# Editing a nanobody against a RelE/ParE family toxin

The target is a type II toxin-antitoxin system RelE/ParE family toxin from Selenomonadaceae, or possibly one domain of it.

Target sequence: MNYSVKLADTAKQDLREIAIRIAQKAKDIEVAKKFVLELREECKELASLPDRGAFPKDRILRSSGYRYIVYKEYIIFYLIDNERHIVNIMSIFNAKKDYFRVMRKYI

Starting nanobody, numbered sequentially like the target: EVQLVESGGGLVQAGGSLRLFCAASGFTLSDYPMAWLRQAPGKRREWVALINTESDTEYADSVKDRFTISRDNAKNTVSLQMNSLKPEDTAIYFCARIDSGFRVLWGQGTQVTVSS

The structures and all effects on binding come from computation, so they are presumably reasonable estimates but not measurements.

## 1. p.Asn52Lys and p.Ser100Ala

The binder's Asn52, in CDR2, rests against target Ser64. Its Ser100, in CDR3, contacts target Tyr66 and Phe77 and hydrogen-bonds to Ser91.

The pair is predicted to boost binding and becomes the reference, the best design so far. Lys52 keeps its contact and bonds to the backbone of target Ser63. Ala100 trades the Ser91 bond for contact with target Leu61, and takes over from binder Asp99 a backbone bond to target Tyr106. Lysine's reach may help, as may a small, nonpolar residue in a largely hydrophobic spot.

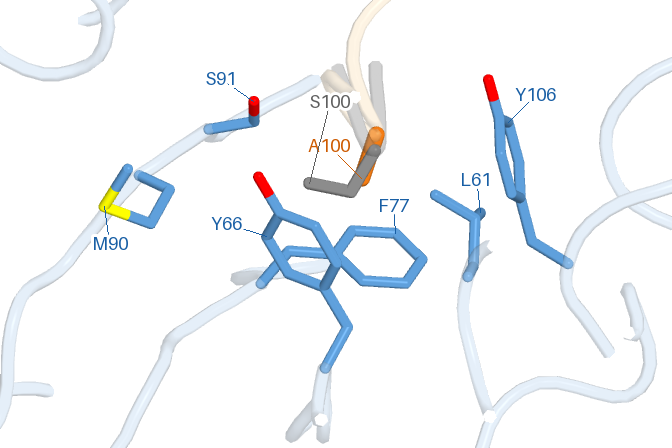
Edit p.Ser100Ala near target Leu61, Tyr66, Phe77 and Ser91, with the old side chain gray, the new one orange and target residues blue. Only one of the repeated predictions is pictured each time, with dashes for its possible hydrogen bonds; the text counts only contacts that most of the models share.

## 2. p.Pro33Ser and p.Gly101Tyr

Binder Pro33, in CDR1, lies against target Ser64, Tyr66 and Leu79, while Gly101, in CDR3, forms a backbone hydrogen bond to target Ser91.

The modelled interface deteriorates sharply, leaving no reliable placement of the nanobody. Serine may be a poor substitute for proline's rigid, nonpolar ring, and tyrosine may not fit where glycine did.

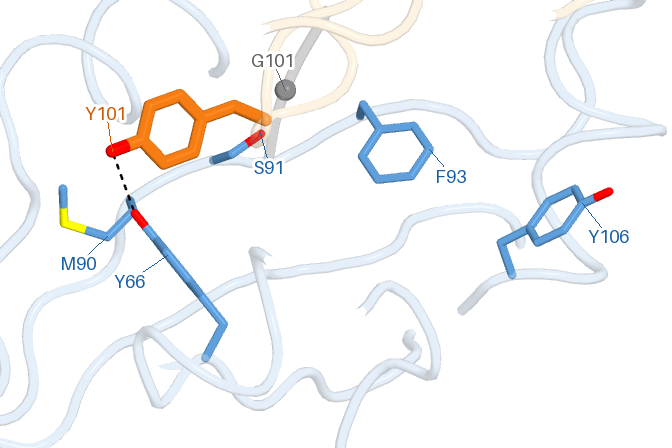
Edit p.Gly101Tyr with target Tyr66, Ser91, Phe93 and Tyr106.

## 3. p.Asp99Pro and p.Phe102Leu

In the binder's CDR3, Asp99 hydrogen-bonds to target Ser91, and Phe102 leans on target Phe93 and Arg101.

Predicted binding is essentially unchanged, and the reference stays. Both new residues only graze the target, but binder Arg103 gains contact with target Gln13 and a salt bridge to Glu17, which may offset the losses.

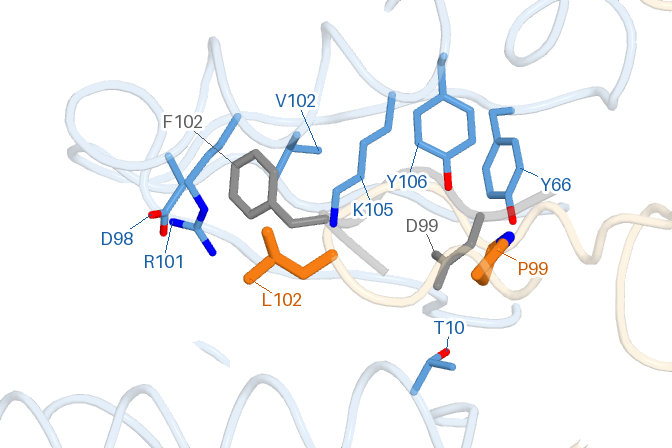
Edits p.Phe102Leu and p.Asp99Pro with target Tyr66, Arg101, Val102 and Tyr106.

## 4. p.Glu54Tyr and p.Ala100Gly

Binder Glu54, in CDR2, sits close to the similarly charged target Asp81. Ala100 touches target Leu61, Tyr66 and Phe77, with a backbone bond to Tyr106.

This design comes out ahead in the prediction and becomes the reference. Tyr54 rests against target Asp81, presumably relieving repulsion. Gly100 gives up alanine's contacts, but its backbone and that of binder Asp99 now bond to target Tyr66 and Ser91. Binder Arg103 shifts from target Thr10 to Phe93. Glycine may let the loop settle closer, although either edit could account for the gain.

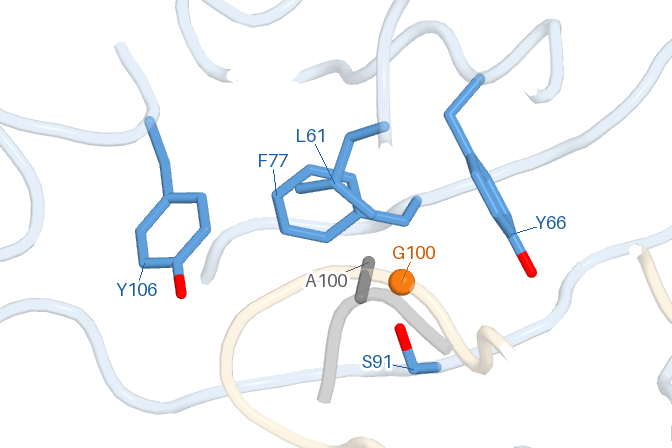
Edit p.Ala100Gly with target Leu61, Tyr66, Phe77 and Ser91.

## 5. p.Asp99Gly and p.Gly100Thr

Both binder residues use their backbones to hydrogen-bond to target Tyr66 and Ser91.

The variant is predicted to bind worse and is dropped. Gly99 bonds to target Tyr106 instead, while Thr100 contacts Leu61, Phe77 and Phe93 and bonds to Ser91. Binder Arg103 leaves target Phe93 for Thr10 and Glu17. The added contacts apparently do not repay the lost backbone bonds to target Tyr66.

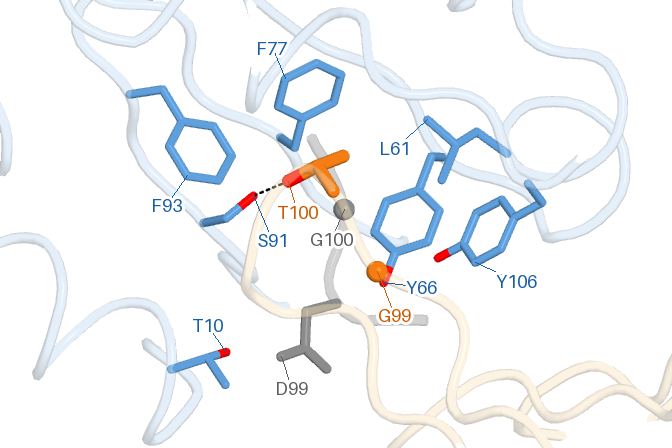
Edits p.Gly100Thr and p.Asp99Gly with target Leu61, Tyr66, Phe77, Ser91 and Phe93.

## 6. p.Tyr32Gln and p.Gly101Arg

Binder Tyr32, in CDR1, covers target Thr10 and Met90. Gly101 now only brushes target Leu61, Phe77, Ser91 and Phe93.

Together the edits are predicted to diminish binding greatly, and no dependable complex emerges. Glutamine lacks the flat ring that suits a methionine surface, and a long, charged arginine may be hard to accommodate in glycine's largely nonpolar surroundings.

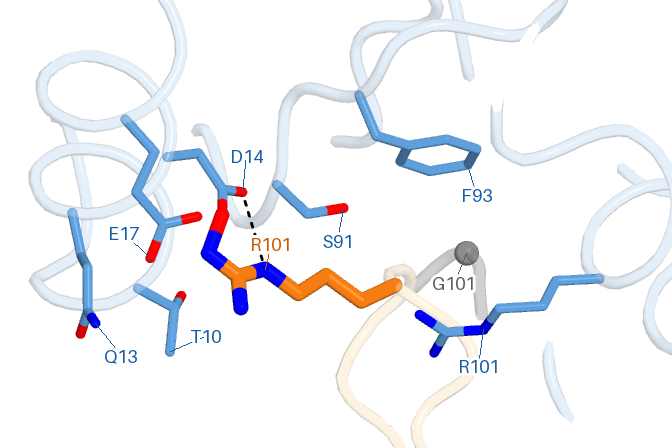
Edit p.Gly101Arg with target Asp14, Glu17, Ser91 and Phe93.

## 7. p.Leu50Thr and p.Arg97Leu

Binder Leu50, in CDR2, meets the helical target residues Ser63 and Ser64. Arg97, at the start of CDR3, makes only glancing contact with target Thr10.

The design falls far behind in the prediction. Thr50 keeps leucine's contacts and bonds to target Ser63, while Leu97 has no lasting contact. The nanobody shifts, losing the bonds from its Glu58 to target Ser63 and from its Asp99 to target Tyr66. Arg97 may support the loop's shape, which would matter more than its direct contact suggests.

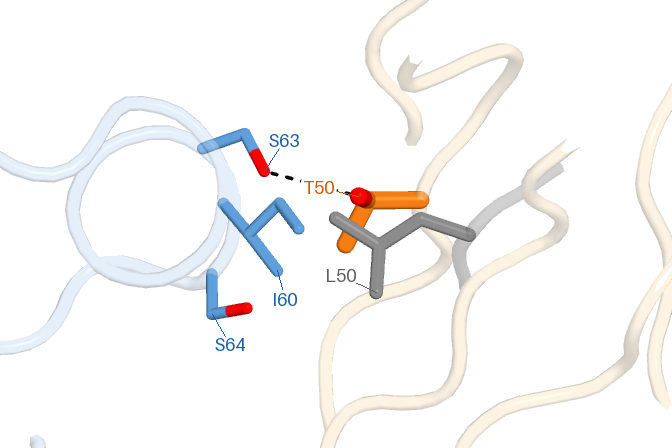
Edit p.Leu50Thr with target Ile60, Ser63 and Ser64.

## 8. p.Leu50Tyr and p.Phe102Lys

Binder Leu50 again starts against target Ser63 and Ser64, and Phe102 against target Phe93, Val102 and Tyr106.

Predicted binding is much worse. Tyr50 touches target Ile60 and Ser63, and the binder's framework residue Trp47 loses target Arg59. Lys102 retains target Phe93 and Val102 but not Tyr106. Tyrosine may crowd the helix, and lysine's charge may suit the hydrophobic patch poorly.

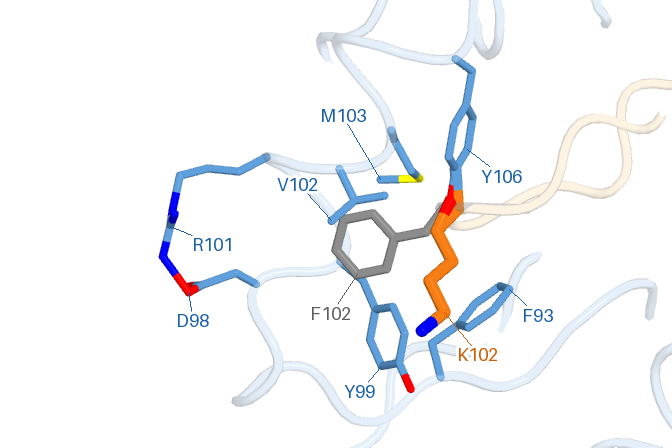
Edit p.Phe102Lys with target Phe93, Arg101, Val102 and Tyr106.

## 9. p.Asp31Tyr and p.Arg103His

Binder Asp31, in CDR1, skims target Met90. Arg103, in CDR3, forms a salt bridge with target Asp14 and lies against Phe93.

The modelled interface deteriorates markedly. Tyr31 remains as peripheral as the aspartate, and His103 only brushes target Asp14, Phe93 and Val102. The lost salt bridge is the likelier cause, since histidine is shorter and mostly uncharged.

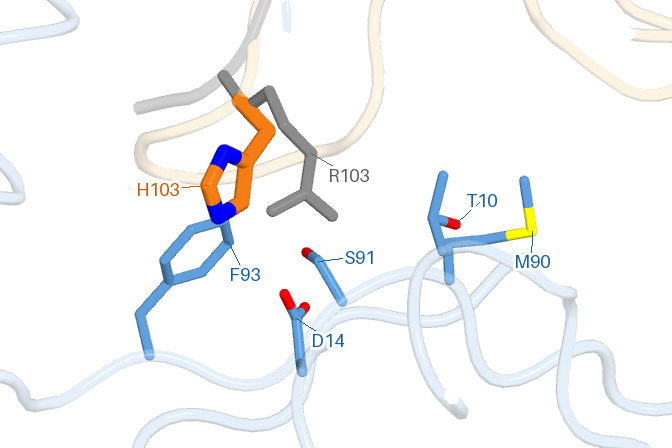
Edit p.Arg103His with target Thr10, Asp14 and Phe93.

## 10. p.Pro33Leu and p.Asp99Gln

Binder Pro33 contacts target Ser64, Tyr66 and Leu79, and the backbone of Asp99 bonds to target Tyr66 and Ser91.

These edits are predicted to diminish binding severely, and the nanobody's position becomes uncertain. Leucine preserves nonpolar character, so proline's compact shape may be what counts, although the glutamine could also be responsible.

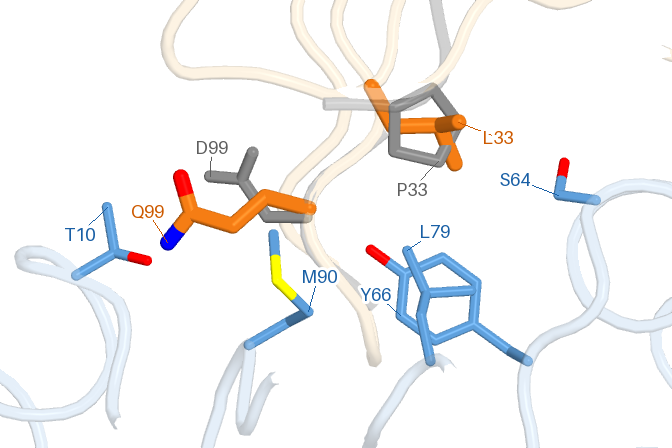
Edits p.Asp99Gln and p.Pro33Leu with target Ser64, Tyr66, Leu79 and Met90.

## 11. p.Pro33Ser, p.Lys52Asn, p.Tyr54Asp and p.Gly100Arg

Binder Pro33 and Lys52 both touch target Ser64, with the proline also meeting Tyr66 and Leu79. Tyr54 rests on target Asp81, and Gly100 makes backbone bonds to target Tyr66 and Ser91.

The variant is predicted to bind far worse, with no trustworthy arrangement of the chains. Plausible causes include the missing proline, an acid restored near target Asp81, and arginine's bulk at a closely fitted turn.

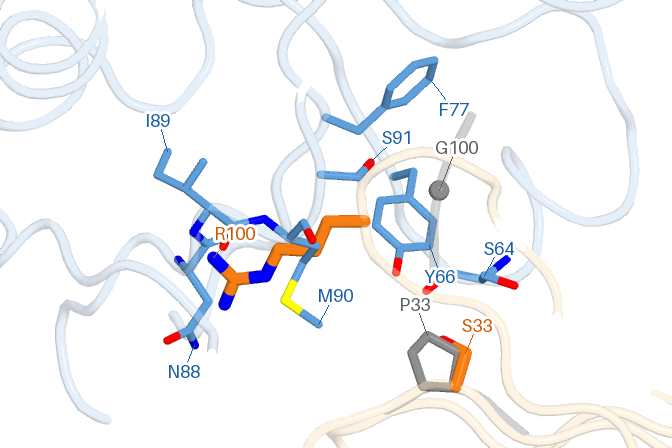
Edits p.Gly100Arg and p.Pro33Ser, with the variant laid onto the earlier design's pose, near target Ser64, Tyr66, Phe77 and Ser91.

## 12. p.Ile98Leu and p.Gly101Gln

Binder Ile98, in CDR3, contacts target Ile60 and forms a backbone bond to Tyr66. Gly101 lightly touches target Leu61, Phe77, Ser91 and Phe93.

The design comes out far behind in the prediction. Yet Leu98 preserves isoleucine's interactions, Gln101 lies against target Ser91 and Phe93, and new hydrogen bonds appear elsewhere. The contacts do not explain the result, though replacing glycine may strain the loop.

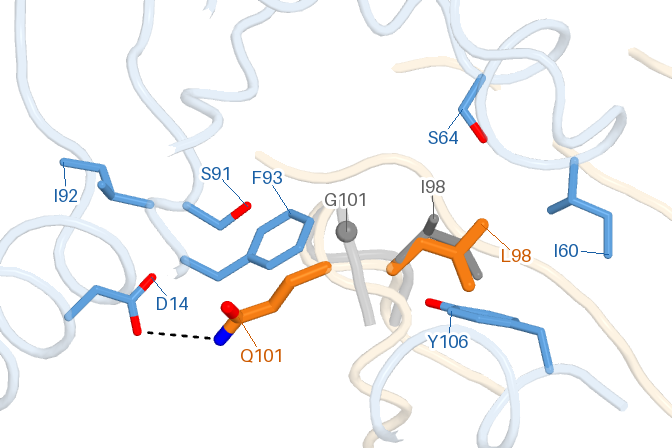
Edits p.Gly101Gln and p.Ile98Leu with target Ile60, Ser64, Ser91 and Phe93.

## 13. p.Tyr32Phe, p.Leu50Gly, p.Tyr54Thr and p.Phe102Trp

Binder Tyr32 covers target Thr10 and Met90, and Leu50 meets target Ser63 and Ser64. Tyr54 contacts target Asp81, while Phe102 lies against target Phe93, Val102 and Tyr106.

The modelled interface improves, and this becomes the reference. Phe32 keeps tyrosine's contacts, Gly50 has no stable partner, Thr54 grazes target Ile80, and Trp102 rests on target Val102. Binder Trp47, Lys52 and Ile98 gain contact with target Ser63, Gly65 and Ser64, respectively. Removing the leucine may let these neighbors approach more closely, but no single edit can be credited.

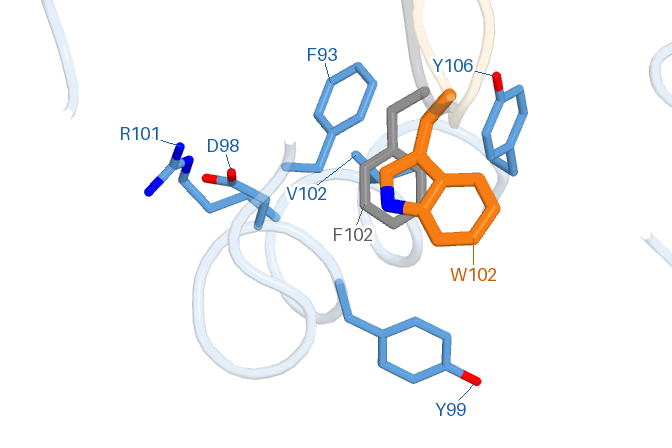
Edit p.Phe102Trp with target Phe93, Arg101, Val102 and Tyr106.

## 14. p.Asp31Leu, p.Pro33Ile, p.Tyr59Gln and p.Arg103Tyr

Binder Asp31 and Tyr59 (CDR2) make marginal contact with target Met90 and Arg59, respectively. Pro33 sits against target Ser64, Tyr66 and Leu79, and Arg103 engages target Asp14 and Phe93.

Predicted binding drops steeply, and the nanobody cannot be placed with confidence. Losing the proline and the salt-bridging arginine probably matters more than the peripheral edits.

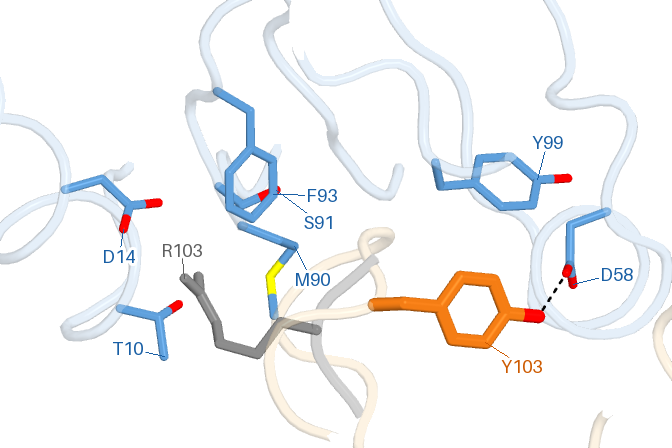
Edit p.Arg103Tyr with target Thr10, Asp14 and Phe93.

## 15. p.Asp99Tyr and p.Gly101Ile

The backbone of binder Asp99 bonds to target Tyr66 and Ser91, while Gly101 skims target Leu61, Phe77, Ser91 and Phe93.

This pair is predicted to bind much worse. Tyr99 keeps the Ser91 bond and touches target Thr10, and Ile101 reaches target Phe77, Tyr106 and Ile107. However, binder residues 99 and 100 lose their backbone bonds to target Tyr66, and Arg103 loses target Phe93. The added bulk seems to unseat the loop despite the new hydrophobic contacts.

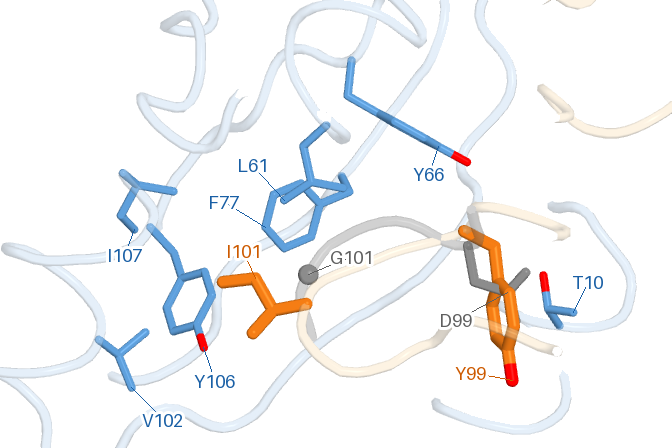
Edits p.Gly101Ile and p.Asp99Tyr with target Thr10, Tyr66, Phe77, Tyr106 and Ile107.

## 16. p.Phe32Ile, p.Ile98Val, p.Asp99Leu and p.Gly100Glu

Binder Phe32 covers target Thr10 and Met90, and Ile98 contacts target Ile60, Ser64 and Tyr66. The backbones of Ile98, Asp99 and Gly100 bond to target Tyr66, with Asp99 also reaching Ser91.

The modelled interface deteriorates drastically, with no credible binding arrangement. Removing the aromatic ring while rebuilding the hydrogen-bonded stretch of CDR3 probably disturbs several supports at once.

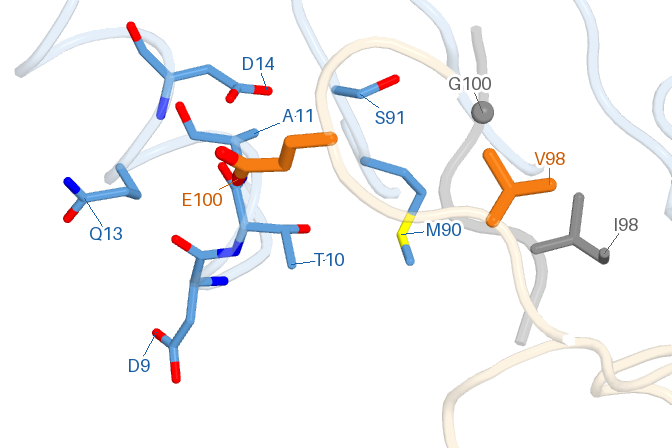
Edits p.Ile98Val and p.Gly100Glu, with the variant laid onto the earlier design's pose, near target Thr10, Asp14, Met90 and Ser91.

## 17. p.Arg97Lys and p.Arg103Asn

Binder Arg97 just reaches target Thr10, while Arg103 pairs with target Asp14 and leans on Phe93.

The edits are predicted to diminish binding substantially. Lys97 makes no persistent contact, Asn103 only brushes target Lys105, and binder Asp99 loses its backbone bond to target Ser91. Short, neutral asparagine cannot supply the salt bridge, a likely cause, though lysine may also support the loop less well than arginine.

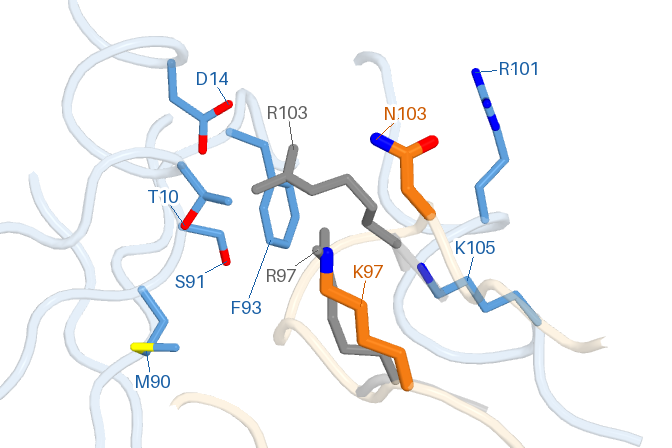
Edits p.Arg103Asn and p.Arg97Lys with target Thr10, Asp14, Phe93 and Lys105.

## What the target wants from a binder

Design 13 is the best overall and is predicted to bind far better than the starting nanobody. It carries p.Tyr32Phe, p.Leu50Gly, p.Asn52Lys, p.Glu54Thr, p.Ser100Gly and p.Phe102Trp.

Final sequence: EVQLVESGGGLVQAGGSLRLFCAASGFTLSDFPMAWLRQAPGKRREWVAGIKTTSDTEYADSVKDRFTISRDNAKNTVSLQMNSLKPEDTAIYFCARIDGGWRVLWGQGTQVTVSS

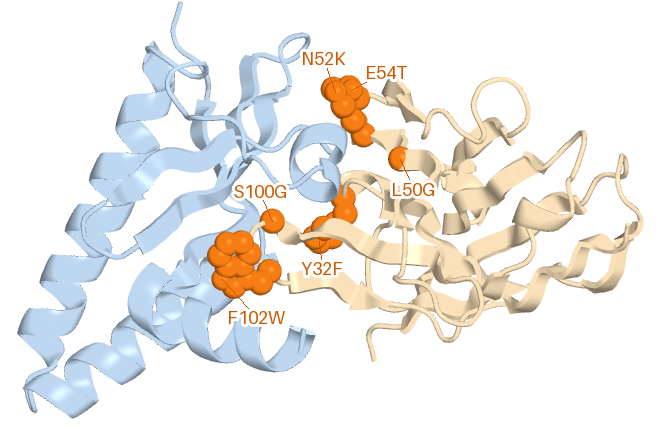
The final complex, with the target pale blue, the binder pale orange and side chains that differ from the start as orange spheres.

Because edits always come in combination, preferences at individual positions are inferences. The predictions favor a closely fitted CDR3, with binder Ile98 against target Ile60 and Ser64, the backbone of residues 98 to 100 bonded to target Tyr66, and glycines at 100 and 101. They also favor a large hydrophobic residue at binder position 102, against target Val102, and arginine at 103, reaching target Asp14 and Phe93.

In CDR1, they favor an aromatic ring at 32 over target Thr10 and Met90, and proline at 33 against target Ser64, Tyr66 and Leu79. Binder Trp47, Lys52 and Glu58 together cover the target's stretch from Arg59 to Gly65, apparently helped by glycine at binder position 50.

The predictions disfavor an acid at binder position 54 near target Asp81, anything larger than alanine at 100, and lysine at 102. Every design that replaces binder Pro33, Arg97, Ile98, Gly101 or Arg103 comes out far behind, and extra contacts do not rescue those that lose the loop's backbone bonds to target Tyr66.